A minibinder for DNA polymerase III subunit chi

The starting design is a helical, 92-residue minibinder that rests its second and third helices against a loop-rich surface of DNA polymerase III subunit chi from Alphaproteobacteria.

Target sequence: MDIVFYQLTATSMEKTLPKLLEKAYDAGQRAVVLVDSEERLAVLNASLWTYSTLAFLPHGCEKDSAGNADRQPIWLTTRFENPNQADVLVITSGETVTRDDLGFQKCLDIFDGNNQDTLDQARLRAQSYQEKGHTCTYWRQTLQGQWENLRL

Starting design: PSKEYIRLSKKLDEIQDEMVKVLELPKSPEKEKKYQEVLKKAFELHDEIKEAVKRTGSEEAIKLMGRLKIALRYFYNTNDPEKFKRIVEAYQ

The predicted pose of the binder on its target:
């Protein structure tokens, strides 16, 4: 599996996640977004509807779209599942991916680089993934909001 | 209001009516076909309104975008035509 880390510096999850999902959506890819609580899921769900005046980014979750998961190009969930035949798994809360049986080809691991504990835990996840033979790519956001590739 | 706004607003009203009619259909391959046809029209209208906003920046074009995005959101998310109608009417 390809694991891509996104270290946030200048922008929040709520500003960054929609941009990354747009890129996947425009490329014809489908995504699952894993969130650690229903409260956090509701915040991100609302952000995806409102982040842009012009963009429309279709997405759903169990509360909004029960029975229609297979129609959604982007599915927000608190469970490790793939009900929309997604290619991409997006981790928002530092969950370690331990299963490979759900069909994901790629994982985006987005984390807060301004929190030292979160940064340390992301580095431990990257090491663990590499030891298991996964390919890891690491992007760090500059203070100007640009992305730079790091070799770890 | 501009002639472009009147034309786009009329297209949006027609698409919203088509969305309601699709949601009223019982589950069938025919419903799914019509669902995809209406969705295609809605994304084409989305492109038209997006270009109008980029060209003019007008408040009227921005309001149409908001109305369309609400209609699309709930067309994706609900199977209930009465809920859909109440929501789109509230955003008129």
């Amino acid at each position: 599996m390809d694991i891509v880390f996104y270290q946030l510096t200048a922008t929040s999850m709520e500003k960054t996640l929609p941009k990354l999902l747009e890129k996947a959506y425009d490329a014809g890819q489908r995504a699952v977004v894993l969130v650690d609580s229903e409260e956090r899921l509701a915040v991100l769900n609302a952000s995806l509807w409102t982040y842009s005046t012009l963009a429309f980014l279709p997405h759903g979750c169990e509360k909004d779209s029960a029975g229609n998961a297979d129609r959604q190009p982007i599915w927000l969930t608190t469970r490790f599942e793939n009900p929309n035949q997604a290619d991409v798994l997006v981790i928002t809360s530092g969950e370690t991916v331990t299963r490979d049986d759900l069909g994901f080809q790629k994982c985006l691991d987005i984390f807060d680089g301004n929190n030292q504990d979160t940064l340390d835990q992301a580095r431990l996840r990257a090491q663990s993934y590499q030891e298991k033979g996964h390919t890891c790519t690491y992007w760090r956001q500059t203070l100007q909001g640009q992305w730079e590739n790091l070799r770890l | 209001p501009s002639k472009e706004y009147i034309r786009l607003s009329k297209k949006l009203d027609e698409i919203q009516d088509e969305m309601v009619k699709v949601l009223e259909l019982p589950k069938s391959p025919e419903k799914e076909k019509k669902y995809q046809e209406v969705l295609k029209k809605a994304f084409e209208l989305h492109d038209e309104i997006k270009e109008a906003v980029k060209r003019t920046g007008s408040e009227e074009a921005i309001k149409l975008m908001g109305r369309l995005k609400i209609a699309l959101r709930y067309f994706y998310n609900t199977n209930d035509p009465e809920k859909f109608k109440r929501i789109v009417e509230a955003y008129q």

Binder Lys50, Val53, Lys54 and Met65 gather around target Leu54, while binder Phe43, His46, Lys69, Leu72 and Tyr76 meet target Phe56. Binder Glu32 and Asn77 make polar contacts further along the target. All structures and binding effects here are computed, not measured.

1. Does the Glu32Trp, Asn77Arg mutant bind better than the parent sequence, meaning the best design so far? No, predicted binding declines sharply. Trp32 lies against target Arg71 but cannot replace glutamate's salt bridge. Arg77 gains a salt bridge to target Asp64 while giving up hydrogen bonds to Ser65 and Gln72. The lost polar contacts may outweigh the new one.

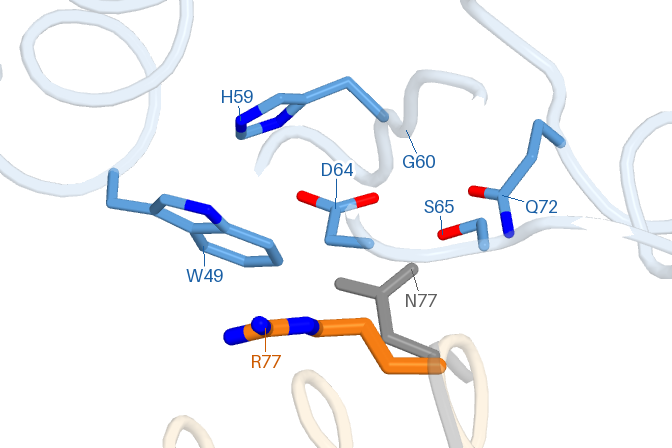
Asn77Arg near target Asp64, Ser65 and Gln72, with the old side chain gray, the new one orange and target residues blue. Each close-up shows one of several predicted models, with close polar atoms joined by dashes; the text counts only contacts that most of the models share.

2. Up, down or flat: where do Lys50Leu and Arg73Gln take binding? Far down, in the prediction. The new side chains still touch target Leu54 and Trp49, respectively. However, binder His46 loses contact with target Phe56, and binder Lys54 with target Leu54, suggesting a looser fit around that loop.

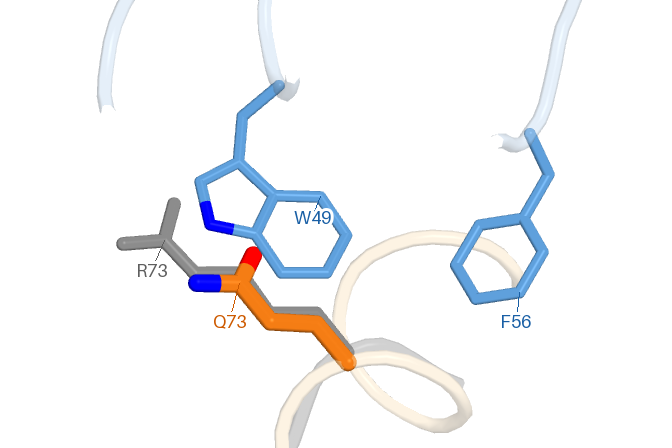
Arg73Gln beside target Trp49 and Phe56.

3. Is there any binding penalty from Lys50Trp, Lys54Ile and Asn79Glu? Yes, a penalty is predicted. Trp50 reaches target Ala55 as well as Leu54, and Glu79, in a binder loop, gains a hydrogen bond to target Asn68 and a salt bridge to Arg71. Ile54, though, only grazes target Leu54, where lysine sits snugly. That loss may matter, but the contacts do not settle it.

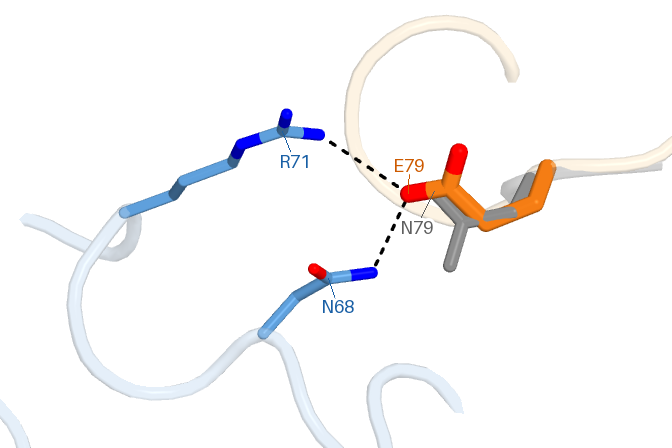
Asn79Glu with target Asn68 and Arg71.

4. Do Phe43Asp, Arg73Trp and Tyr76Leu weaken the binder's hold? Yes, the modelled hold is greatly reduced, and the mutant cannot be reliably placed on the target. In the parent sequence, Phe43 and Tyr76 cover target Phe56, and Arg73 leans on target Trp49. Removing both rings and bringing a charge near Phe56 plausibly spoils a hydrophobic patch.

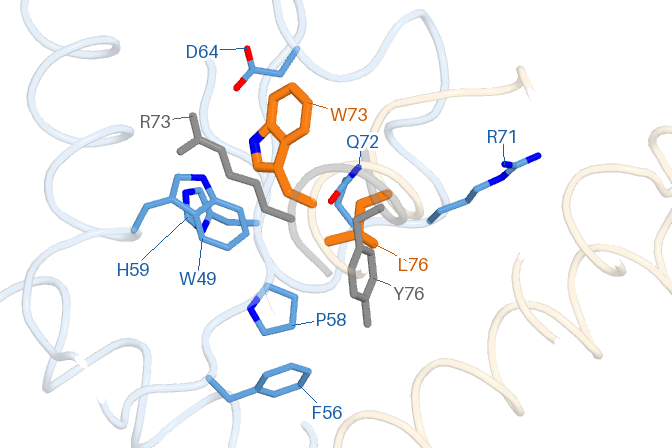
Tyr76Leu and Arg73Trp near target Trp49, Phe56 and Pro58.

5. Does binding improve with Arg73Glu and Tyr76Asp? No, it is expected to fall steeply, and no dependable bound arrangement emerges. The original third-helix residues lie against target Trp49, Phe56 and Pro58, largely nonpolar partners that probably offer carboxylates little compensation for leaving water.

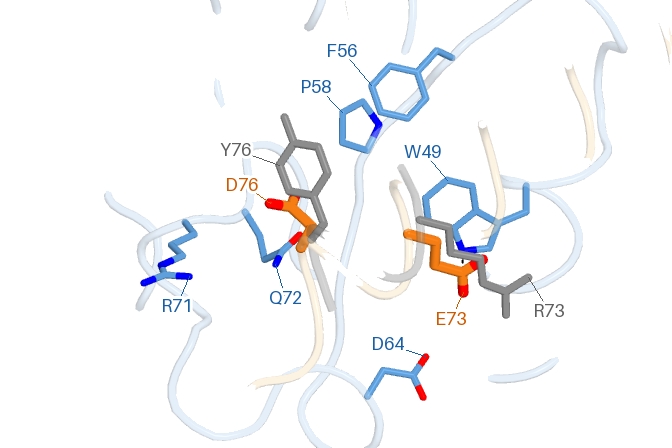
Tyr76Asp and Arg73Glu near target Trp49, Phe56 and Pro58.

6. Which way does binding move with Leu72Phe and Asn77Gln? Far down, by computation. Phe72 keeps leucine's contact with target Phe56, while the longer Gln77 hydrogen-bonds to target Asp64 instead of Ser65 and Gln72. Crowding or the shifted bonding could be responsible, despite new contacts elsewhere with target Tyr25 and Pro73.

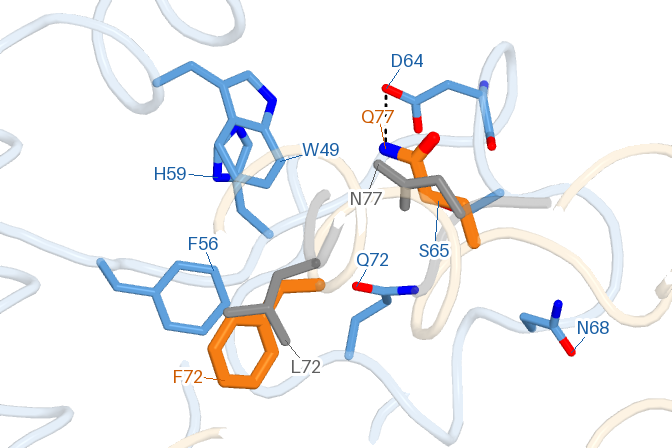
Asn77Gln and Leu72Phe with target Phe56, Asp64, Ser65 and Gln72.

7. Do Val53Thr and Asn79Tyr carry a cost? Yes, predicted binding is weaker. Thr53 stays against target Leu54, and Tyr79 turns a glancing contact with target Asn68 into packing and a hydrogen bond. Meanwhile, binder Tyr76 bonds to the backbone of target Arg71 and leaves Phe56, possibly a poor exchange.

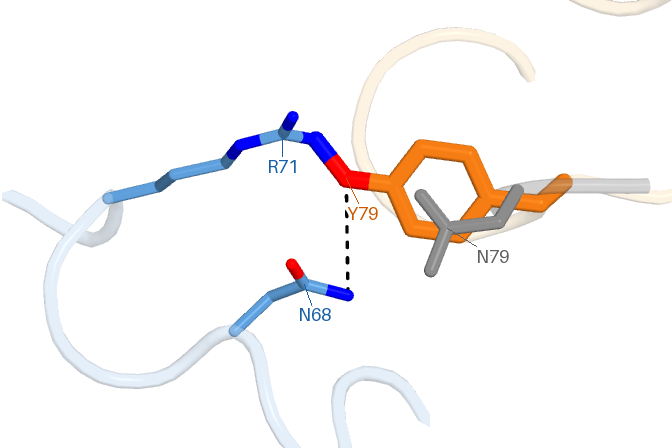
Asn79Tyr with target Asn68 and Arg71.

8. Do Glu32Ala and Tyr91Asn loosen the hold? No, the predicted hold becomes firmer, and this mutant becomes the parent sequence. Ala32 gives up the salt bridge to target Arg71, which now rests against binder Tyr76. Position 91, in the fourth helix, has no lasting target contact before or after. The contacts do not clearly explain the gain.

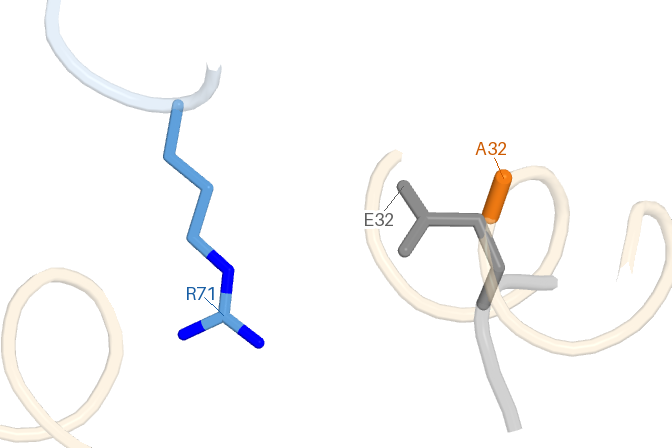
Glu32Ala beside target Arg71.

9. Is the Lys69Trp, Thr78His mutant an improvement on the parent sequence? No, computed binding is much weaker, and the binder's placement becomes uncertain. Lys69 normally hydrogen-bonds to the backbone of target Ser52, Thr53 and Ala55, a network that tryptophan is unlikely to reproduce. The backbone bond from binder Thr78 to target Arg71 may also suffer.

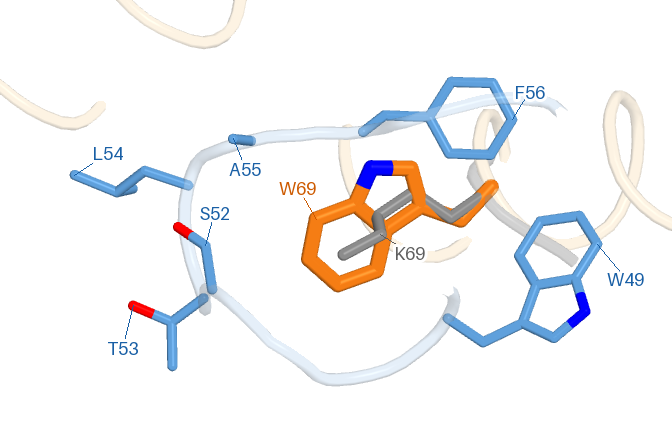
Lys69Trp with target Ser52, Thr53, Ala55 and Phe56.

10. Is binding up, down or flat with Phe43Met and Asn79Lys? Down, by a large predicted margin. Met43 still meets target Phe56, though without a ring. In the current parent sequence, Asn79 hydrogen-bonds to target Asn68 and Arg71, whereas Lys79 merely brushes target Ala66 and Asn68. Binder Tyr76 and Asn77 also lose contacts in that region, so either mutation could contribute.

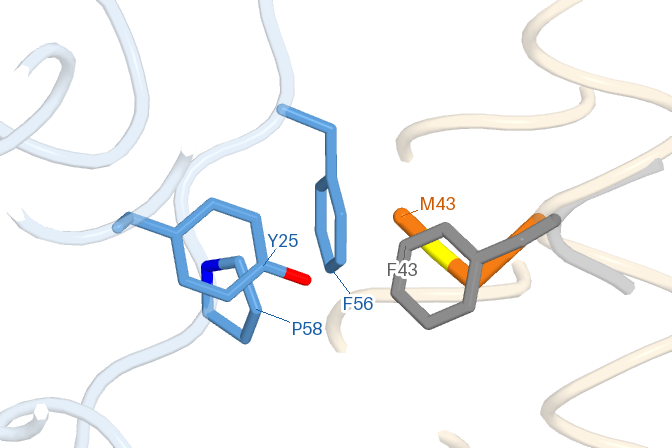
Phe43Met near target Tyr25, Phe56 and Pro58.

11. Any penalty from Lys50Met and Leu72Asn? Yes, a heavy one is predicted, with no trustworthy bound structure. Lys50 ordinarily flanks target Leu54, and Leu72 touches target Phe56. A polar asparagine probably suits that ring poorly, although its effect cannot be separated from methionine's.

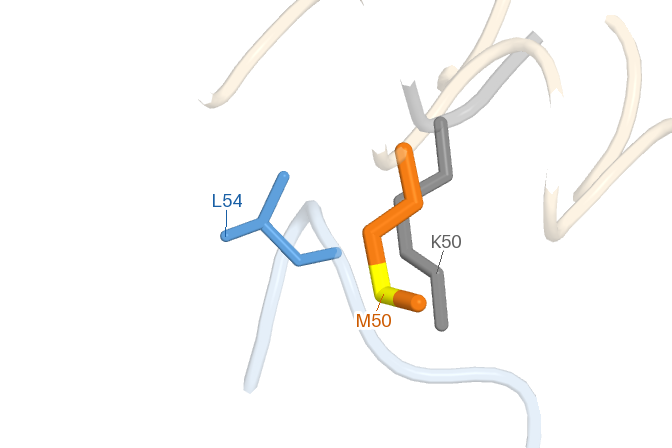
Lys50Met beside target Leu54.

12. Do Glu24Ala, Phe43His and Asn77His reduce the hold? No, the modelled hold strengthens, and all three mutations enter the parent sequence. His43 keeps a ring against target Phe56. His77 trades hydrogen bonds to target Ser65 and Gln72 for one to the His59 backbone, and nestles against Trp49 and Ser65 as well as Asp64. That fit may help, as may binder Tyr76 shifting toward target Pro73. Position 24, in the first helix, makes no steady contact either way.

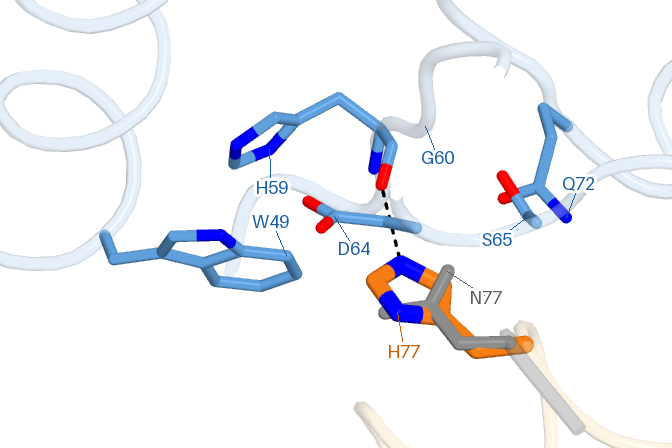
Asn77His among target Trp49, His59, Asp64 and Ser65.

13. Does binding improve with Ala32Glu and Ile62Leu? Yes, predicted binding improves, and both mutations are carried forward. Glu32 restores the salt bridge to target Arg71, Leu62 only skims target Thr53 as isoleucine does, and binder His46 gains contact with target Ala55. Since both removing and restoring Glu32 accompany gains, its value may depend on context, or the partner mutations may be responsible.

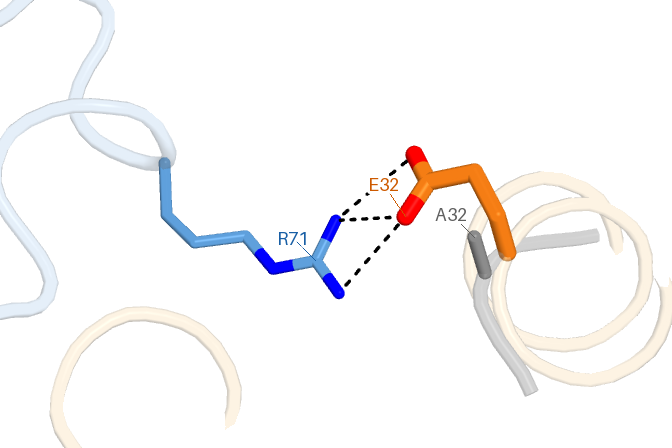
Ala32Glu beside target Arg71.

14. Up, down or flat for Tyr35Phe, Leu62Ile and Tyr76Met? Computed binding goes sharply down. Phe35 stays against target Arg71, and Ile62 loses a faint contact with target Thr53. Met76 retains target Pro58 but lets go of Phe56 and Pro73. Binder Lys69 also loses target Thr53 and Phe56, and like charges approach each other elsewhere, suggesting a disturbance across the interface.

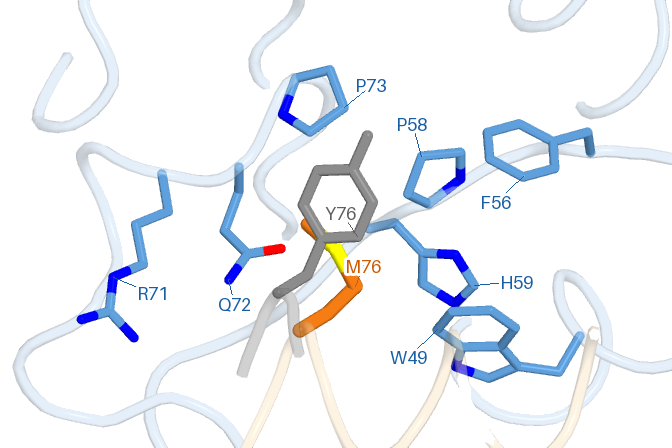
Tyr76Met near target Phe56, Pro58, Gln72 and Pro73.

15. Is there a binding cost to Glu32Tyr, Val53Ala and Arg73Tyr? Yes, a large one is expected. Tyr32 forfeits the salt bridge to target Arg71, and the small Ala53 scarcely reaches target Leu54. Tyr73 keeps contact with target Trp49, but binder His77 loses it. These losses appear to outweigh new hydrogen bonds to target Ser65 and Arg71.

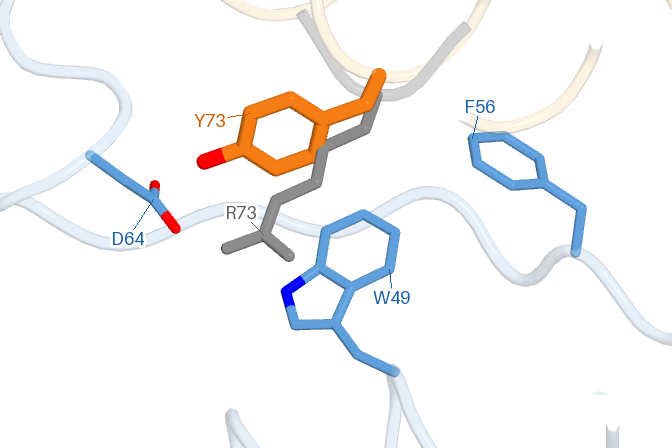
Arg73Tyr with target Trp49, Phe56 and Asp64.

The best design is mutant 13, predicted to bind far better than the start. It differs from the start by Glu24Ala, Phe43His, Ile62Leu, Asn77His and Tyr91Asn, and its interface is modelled with confidence.

Final design: PSKEYIRLSKKLDEIQDEMVKVLALPKSPEKEKKYQEVLKKAHELHDEIKEAVKRTGSEEALKLMGRLKIALRYFYHTNDPEKFKRIVEANQ

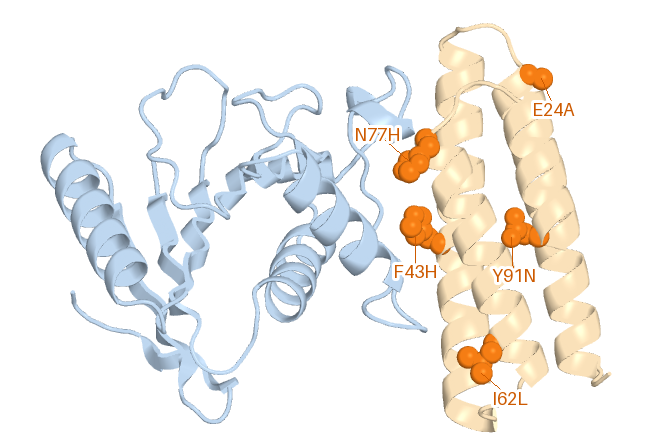
The final complex, with the target pale blue, the binder pale orange and side chains that differ from the start as orange spheres.

The predictions favor a binder that encloses target Leu54 and Phe56. Around Leu54, that means binder Val53, Met65 and long lysine side chains at 50 and 54. Around Phe56, it means rings at binder positions 43 and 76 and leucine at 72, with His46 and Lys69 hydrogen-bonding to the target loop's backbone. Nearby, the favored design sets Arg73 and His77 against target Trp49, Asn79 against target Asn68, and Glu32 and Tyr35 against target Arg71, although that salt bridge appears negotiable.

Because every mutant combines mutations, these preferences are inferences. The predictions argue against acidic or small polar residues facing the target's aromatic patch, a bulky replacement for binder Lys69, long flexible side chains at 77, and extra peripheral contacts gained at the expense of packing around target Leu54 and Phe56.